Biochemist: The target is a DUF2911 domain-containing protein from Acidobacteriota.

Target sequence: MNRRSMLLSLVAGLCCSPLMAQMGGGQPGGPMASPAAKAEVALGPVKISVDYHTPSMRGRKVMGGLVPYGQVWRTGANEATTFVVSGGNISVAGKPVAAGNYTIYTMPGEKSWQLIISMETGQWGTEYHADRDLVRVDMDVKTLPSPQEKMSISFENTVGKRTDMHIKWETTDVSVPIIVR

Starting minibinder: MKEIWRKGFKEMGMPEKDIEYHMEYVEKYYNMLENGEITKEKYDFLMDVLAENGPSFAEHQLQ

In silico complex, binder last:
């Protein structure tokens, strides 16, 4: 029973191990966390911050695969994606959101997406309780010209008291307008 | 194998109740692999999805 051991001591240790890892042959080291990221914007005295974690495509099909349509998605990885409003109240796609601490999720769809703003905070990202929803709003859905490897949340087209919050990954770009009230 | 995954979830900062929830599926998918119900390639994909997006997303991959 030591024929494998002799093989591993000279050849298999160098050739077989790297080849098995390159072919995606399991992850015996367990799960890996996605990197942390933050998006912030100031609209006069109002500040909005989003703390999230950024999964990567890593050669996988994301929308309709890794992220199924029709299921509430954590919109990130690891801990729930936080959405913090301070210094004043805002509207998100026309719905009022007071200053406070929130979690955001999305409901991906083939043709339409919703942003979900939840009053529940501090939970792991896989925890979602619909009775804690503050609002659900429709998102604008666009296609990026090329795939984006790492998921991102950003505030774009900021002018005065308004900005657009974008969530982008793969070729999907979804957004909502945010306006100070 | 299960111990490695449990330890990894703890190191990621996952709360204990969420660890127990995820570990139910770690065990399920490992048993499916050992029983020949899924390939090694499918098992690796399921575990990857489980770690990144959680049990309901991983379960969707079996439908």
């Amino acid at each position: 029973m030591n024929r494998r051991s002799m093989l591993l001591s000279l050849v298999a240790g160098l050739c077989c191990s790297p080849l098995m890892a390159q072919m995606g042959g399991g992850q015996p080291g367990g799960p890996m966390a996605s990197p942390a990221a933050k998006a912030e914007v100031a609209l006069g005295p109002v500040k909005i911050s989003v703390d999230y974690h950024t999964p990567s495509m890593r050669g996988r099909k994301v929308m309709g695969g890794l992220v199924p349509y029709g299921q509430v998605w954590r919109t990130g990885a690891n801990e729930a994606t936080t959405f913090v409003v301070s210094g004043g109240n805002i509207s998100v796609a026309g719905k009022p959101v007071a200053a406070g601490n929130y979690t955001i999720y999305t409901m991906p769809g083939e043709k339409s997406w919703q942003l979900i703003i939840s009053m529940e905070t501090g939970q792991w990202g896989t925890e979602y309780h619909a009775d804690r929803d503050l609002v659900r709003v429709d998102m604008d859905v666009k296609t990026l010209p090329s795939p984006q490897e790492k998921m991102s949340i950003s505030f774009e087209n900021t002018v005065g008291k308004r900005t657009d919050m974008h969530i982008k990954w793969e070729t999907t770009d979804v957004s909502v307008p945010i306006i100070v009230r | 194998m299960k111990e490695i995954w449990r330890k990894g979830f703890k190191e990621m900062g996952m709360p204990e109740k969420d660890i127990e929830y995820h570990m139910e599926y770690v065990e399920k998918y490992y048993n499916m692999l050992e029983n020949g119900e899924i390939t090694k390639e499918k098992y690796d994909f399921l575990m990857d999805v489980l770690a990144e997006n959680g049990p309901s997303f991983a379960e969707h991959q079996l439908q």

Structural biologist: All structures here are computed rather than measured, as is every verdict on whether binding rises, falls or holds.

Biochemist: What does the first candidate, N53Q with F57M, do?

Structural biologist: Computed binding goes up sharply, making this the current lead. In binder helix 3, Asn53 hydrogen-bonds to the backbone of target Leu66. The longer Gln53 rests against that leucine and hydrogen-bonds to target Trp73 and the Gly76 backbone. In helix 4, Met57 keeps Phe57's contacts with target Pro68 and Trp73 but loses Val67, Gln71 and Val72. Glutamine's reach may explain the gain, though neither substitution is isolated.

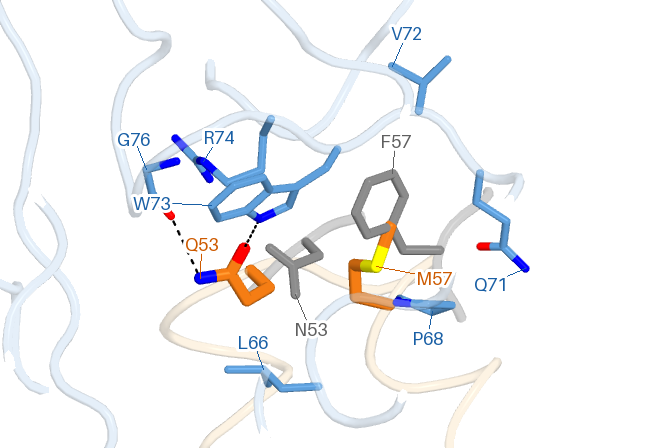
N53Q and F57M near target Leu66, Pro68, Trp73 and Gly76, with old side chains gray, new ones orange and target residues blue. These views use one predicted model apiece and draw its polar contacts as dashes; only those that persist from model to model count as bonds in the text.

Biochemist: And M12T, in helix 1?

Structural biologist: It is a poorer predicted binder. Met12 lies against target Pro31, Ala33 and Trp124, while threonine reaches only Ala33. A short, branched side chain probably cannot span these loops.

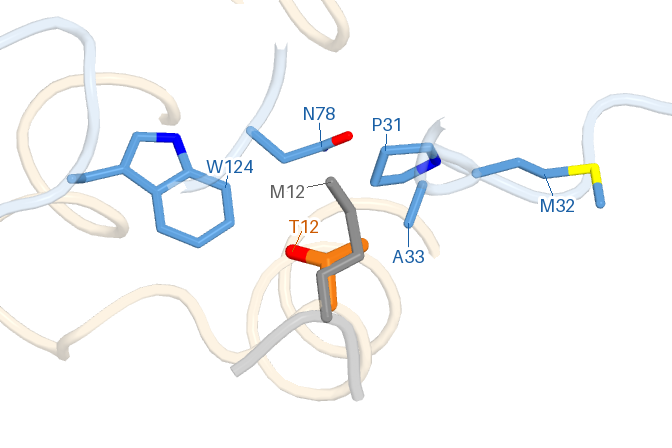
M12T with target Pro31, Ala33 and Trp124.

Biochemist: How about I4E with N35F?

Structural biologist: Computed binding drops steeply. Ile4, in helix 1, touches target Gly29, whereas glutamate only grazes Pro28. Position 35, in helix 2, has no lasting target contact either way. Losing nonpolar contact may hurt, but so might phenylalanine's effect on the binder's fold.

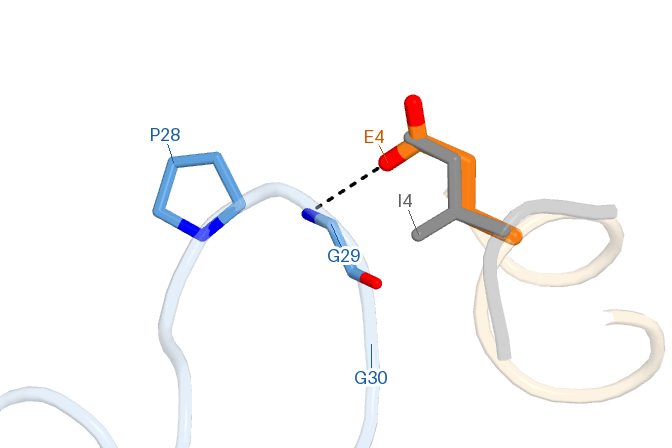
I4E beside target Pro28, Gly29 and Gly30.

Biochemist: What comes of D18N and Q61I?

Structural biologist: Computed binding goes down. In helix 2, Asn18 keeps Asp18's contact with target Trp124 and replaces a like-charge approach to Glu127 with a hydrogen bond. The backbone of binder Gln53 also gains a bond to target Arg74. However, isoleucine cannot make the hydrogen bond from Gln61, in helix 4, to the target's Gly65 backbone, a loss that may outweigh those gains.

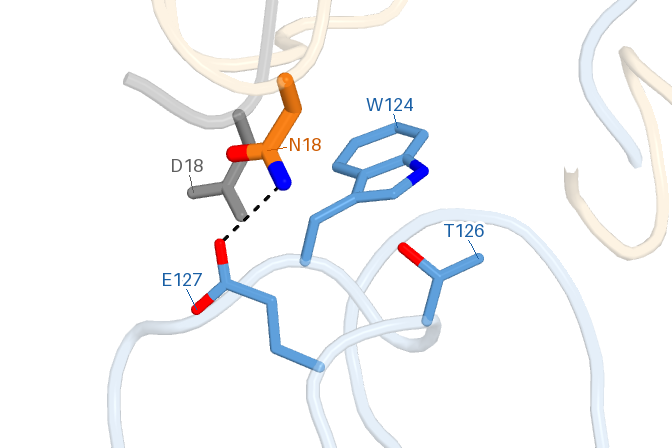
D18N with target Trp124, Thr126 and Glu127.

Biochemist: And E52L with Q53D, neighbours in helix 3?

Structural biologist: That is a much poorer predicted binder, and it cannot be placed reliably on the target. Glu52 forms salt bridges with target Arg58 and Arg60, which leucine cannot do. Aspartate is shorter than Gln53 and lacks its hydrogen-bond-donating amide. Either could be responsible.

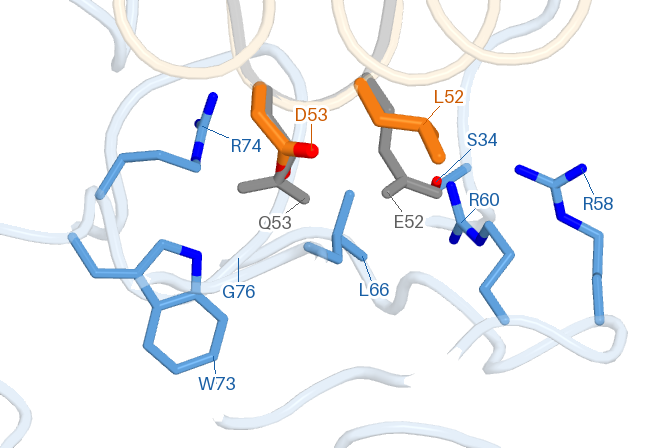
E52L and Q53D laid onto the earlier design's pose, near target Arg58, Arg60, Trp73 and Gly76.

Biochemist: What about F45E, in the same helix?

Structural biologist: Computed binding goes up, and this becomes the current lead. Phe45 leans on target Arg60, while glutamate has no persistent target contact. Elsewhere, binder His22 gains contact with target Thr126, and binder His60 loses a hydrogen bond to target Gln71. Negative charge may suit the arginines nearby, but the contacts don't clearly explain the gain.

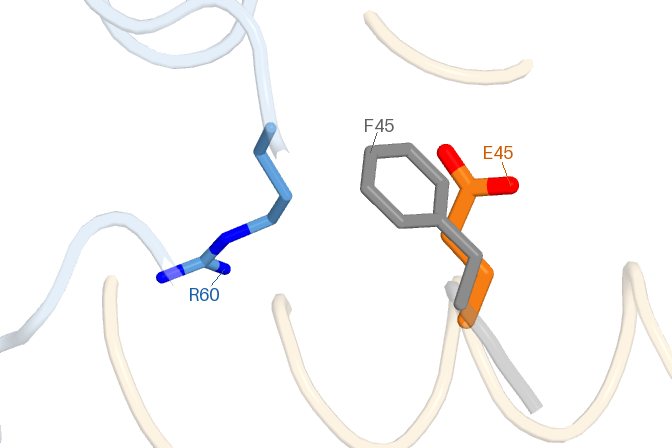
F45E beside target Arg60.

Biochemist: How do W5Y and D48E fare?

Structural biologist: They give a poorer predicted binder. Trp5, in helix 1, covers target Gly30 and Pro31, but tyrosine merely brushes Gln27. In helix 3, Asp48 pairs with target Arg58 and Arg60, while glutamate retains only Arg58. The binder shifts, with its Phe9 leaving target Pro31 and its Met12 leaving Pro31 and Ala33. Both substitutions plausibly contribute.

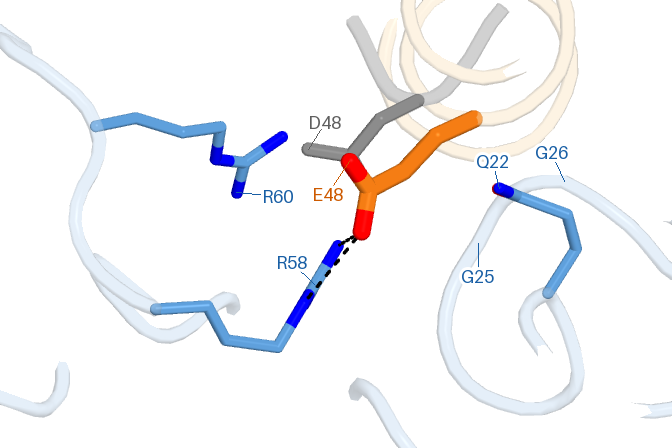
D48E with target Arg58 and Arg60.

Biochemist: And W5N alone?

Structural biologist: Computed binding falls. Asparagine gives up target Gly30 and Pro31 and scarcely reaches Pro28. The pose shifts, and binder Phe9 and Met12 lose the same contacts as before. Tryptophan's broad ring probably steadies this glycine- and proline-rich loop against helix 1.

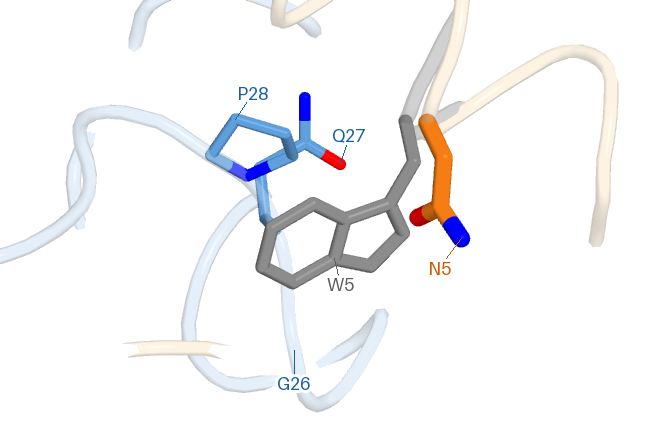
W5N near target Gln27 and Pro28, with the old binder laid onto the new pose.

Biochemist: What happens with I38M and M57F?

Structural biologist: The result is a better predicted binder and becomes the current lead. Position 38, in a binder loop, makes no sustained target contact before or after. The restored Phe57 adds target Val67 to Pro68 and Trp73, and binder Asp18 and Gln61 gain hydrogen bonds to target Thr126 and the Gly65 backbone, respectively. The ring may fill this nonpolar patch better, which would suggest Gln53 drove the first gain, but Met38 could also contribute.

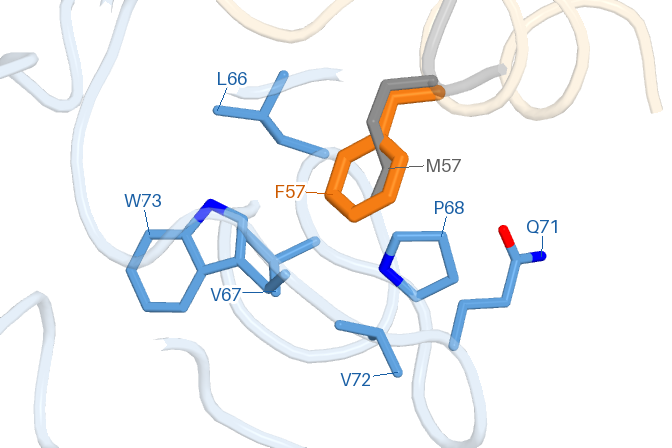
M57F with target Val67, Pro68 and Trp73.

Biochemist: And M12H with V49I?

Structural biologist: Computed binding goes down a long way. Met12 touches target Pro31, Ala33, Asn78 and Trp124, while histidine meets only Met32. Binder Trp5 and Phe9 lose the target's Pro31 loop too. In helix 3, isoleucine keeps Val49's contact with target Leu66. I suspect the rigid, more polar histidine, since threonine also fails to replace methionine's long, flexible chain.

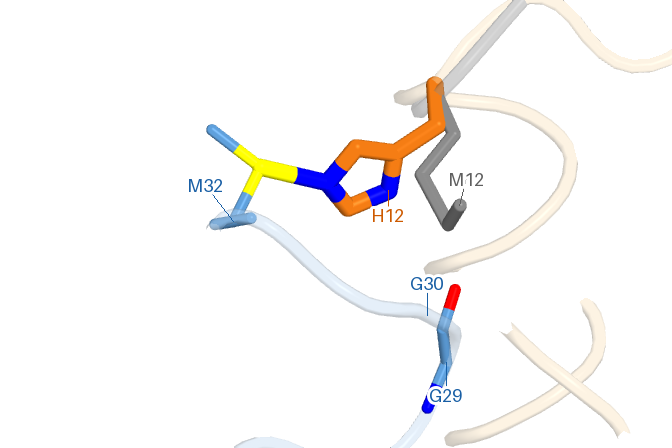
M12H near target Gly30 and Met32, with the old binder laid onto the new pose.

Biochemist: What does M14K do, in the loop after helix 1?

Structural biologist: It makes a poorer predicted binder. Met14 nestles against target Trp124. Lysine loses that contact and brings positive charge close to target Arg74, so repulsion probably compounds the lost packing.

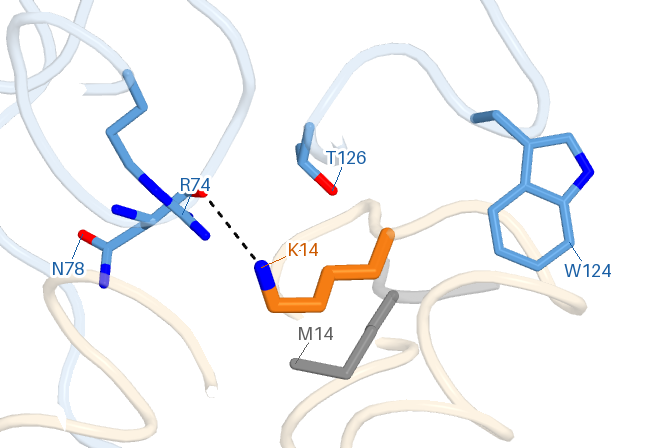
M14K with target Arg74 and Trp124.

Biochemist: How about E52L with S56T?

Structural biologist: Computed binding falls heavily. Leu52 still touches target Pro55, but the salt bridges to Arg58 and Arg60 and the backbone bond to Asn78 disappear. Binder Met12 and Ala51 also lose target Asn78, and binder Asp18 loses Thr126. Position 56, in helix 4, only skims target Gln71 as either residue, so the missing carboxylate is the likelier cause.

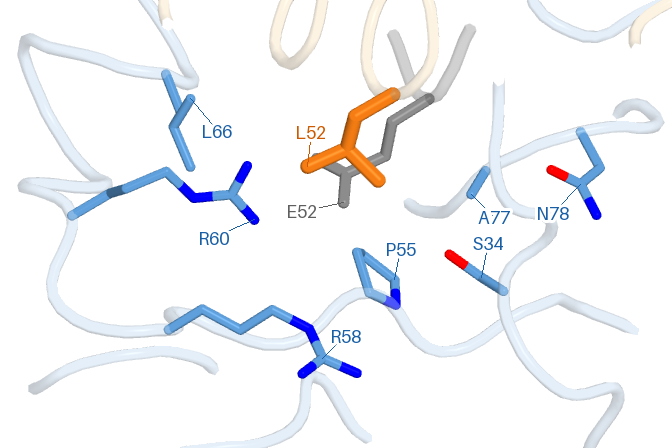
E52L with target Pro55, Arg58, Arg60 and Asn78.

Biochemist: And K40N with V49A, both in helix 3?

Structural biologist: This candidate is a poorer predicted binder. Lys40 has no stable target contact, and asparagine makes only glancing ones with target Arg3 and Leu7. Alanine hardly reaches target Leu66, where Val49 fits closely, and binder Gln61 loses its bond to target Gly65. Reduced nonpolar bulk may loosen the hold on that loop.

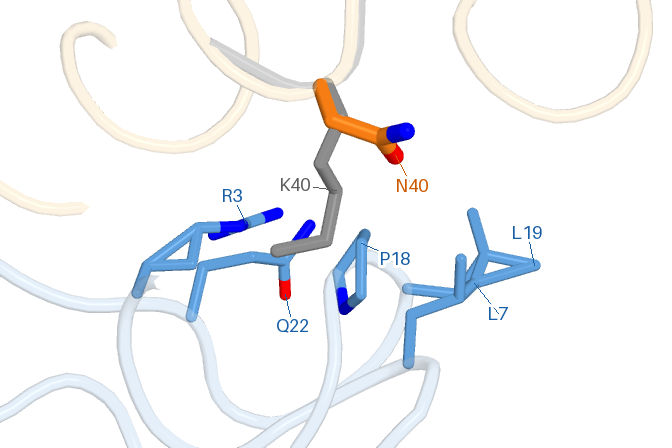
K40N near target Arg3 and Leu7, with the old binder laid onto the new pose.

Biochemist: What follows from F9Y and P55L?

Structural biologist: Computed binding goes down greatly, and the model finds no dependable placement. In the current lead, Phe9 of helix 1 sits against target Pro31, and binder Pro55, in helix 4, just brushes target Thr126. The added hydroxyl may fit badly, or losing proline may alter the helix; I cannot separate the two.

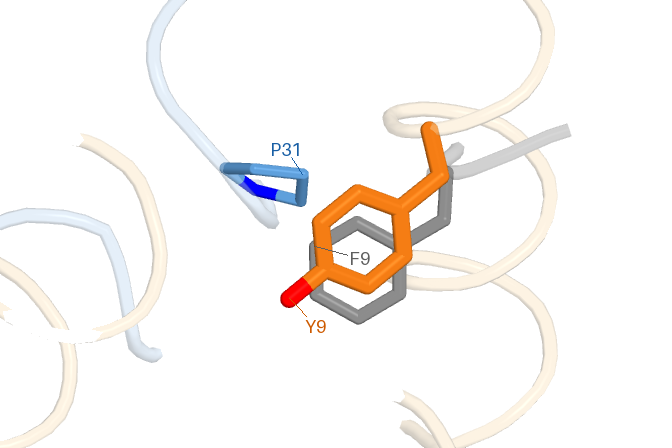
F9Y beside target Pro31.

Biochemist: And W5N with Q53D?

Structural biologist: Together they make a far poorer predicted binder, whose position on the target is uncertain. They remove the tryptophan lying over target Gly30 and Pro31 and the glutamine engaging Leu66, Trp73, Arg74 and Gly76. W5N alone costs less in an earlier lead, so aspartate probably adds to the damage.

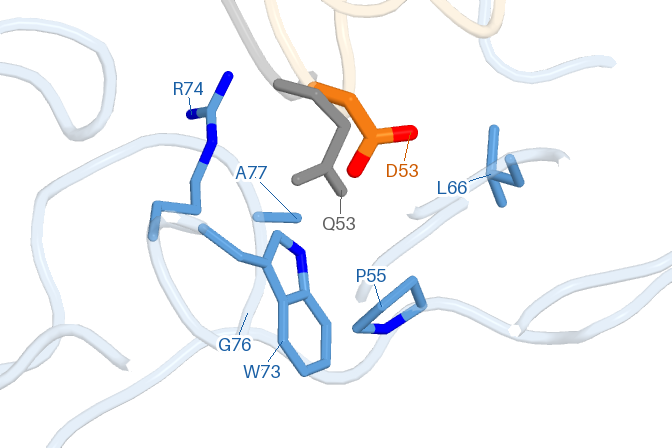
Q53D with target Leu66, Trp73, Arg74 and Gly76.

Biochemist: What about M14G with H60Q?

Structural biologist: Computed binding declines substantially. Without Met14's side chain, glycine makes only faint contact with target Gly122 and Trp124. In helix 4, Gln60 keeps His60's contact with target Pro68 and adds Gln71. The binder shifts: its Phe9 and Gly13 meet target Trp124 and its Pro15 meets Gln123, while its Trp5 and Phe9 abandon the Pro31 loop. Glycine's missing bulk and extra flexibility are plausible, unproven causes.

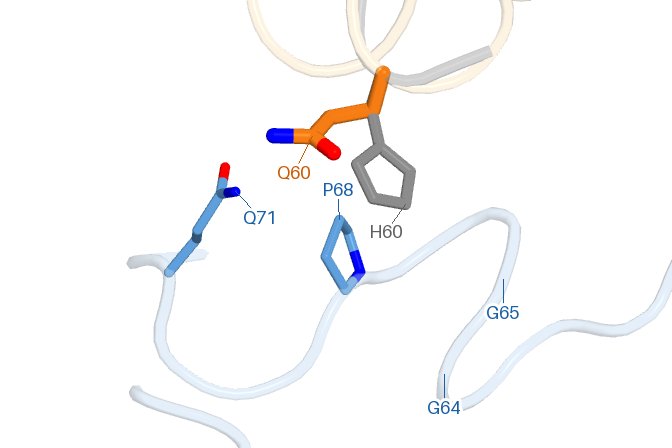
H60Q with target Pro68 and Gln71.

Biochemist: Which design comes out best overall?

Structural biologist: The one carrying I38M, F45E and N53Q, with Phe57 restored. It is a far better predicted binder than the start, and its modelled interface is confident.

Final sequence: MKEIWRKGFKEMGMPEKDIEYHMEYVEKYYNMLENGEMTKEKYDELMDVLAEQGPSFAEHQLQ

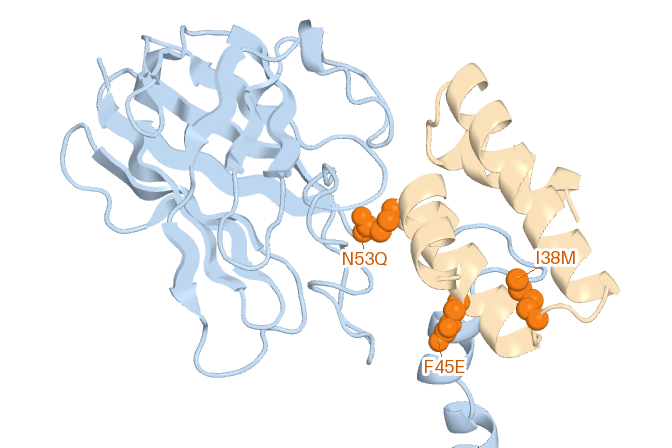
The whole final complex, with the target pale blue, the binder pale orange and side chains that differ from the start as orange spheres.

Biochemist: So what does this target want from a binder?

Structural biologist: The predictions favor large nonpolar side chains against its loops: binder Trp5 and Phe9 on target Pro31, Met12 spanning Pro31 and Trp124, and Met14 on Trp124. Binder Val49 covers target Leu66, while Phe57 meets Val67, Pro68 and Trp73.

They also favor acidic binder residues, Asp48 and Glu52, facing target Arg58 and Arg60, and long amides, Gln53 and Gln61, hydrogen-bonding to the target at Trp73 and Gly76, and at Gly65, respectively. At binder position 45, glutamate is preferred to phenylalanine despite lacking a steady contact.

They argue against smaller or more polar residues at binder positions 5, 12 and 14, especially positive charge near target Arg74. With less certainty, because these substitutions come in pairs, they also disfavor shrinking Val49, removing Glu52's charge or replacing Gln53 with aspartate.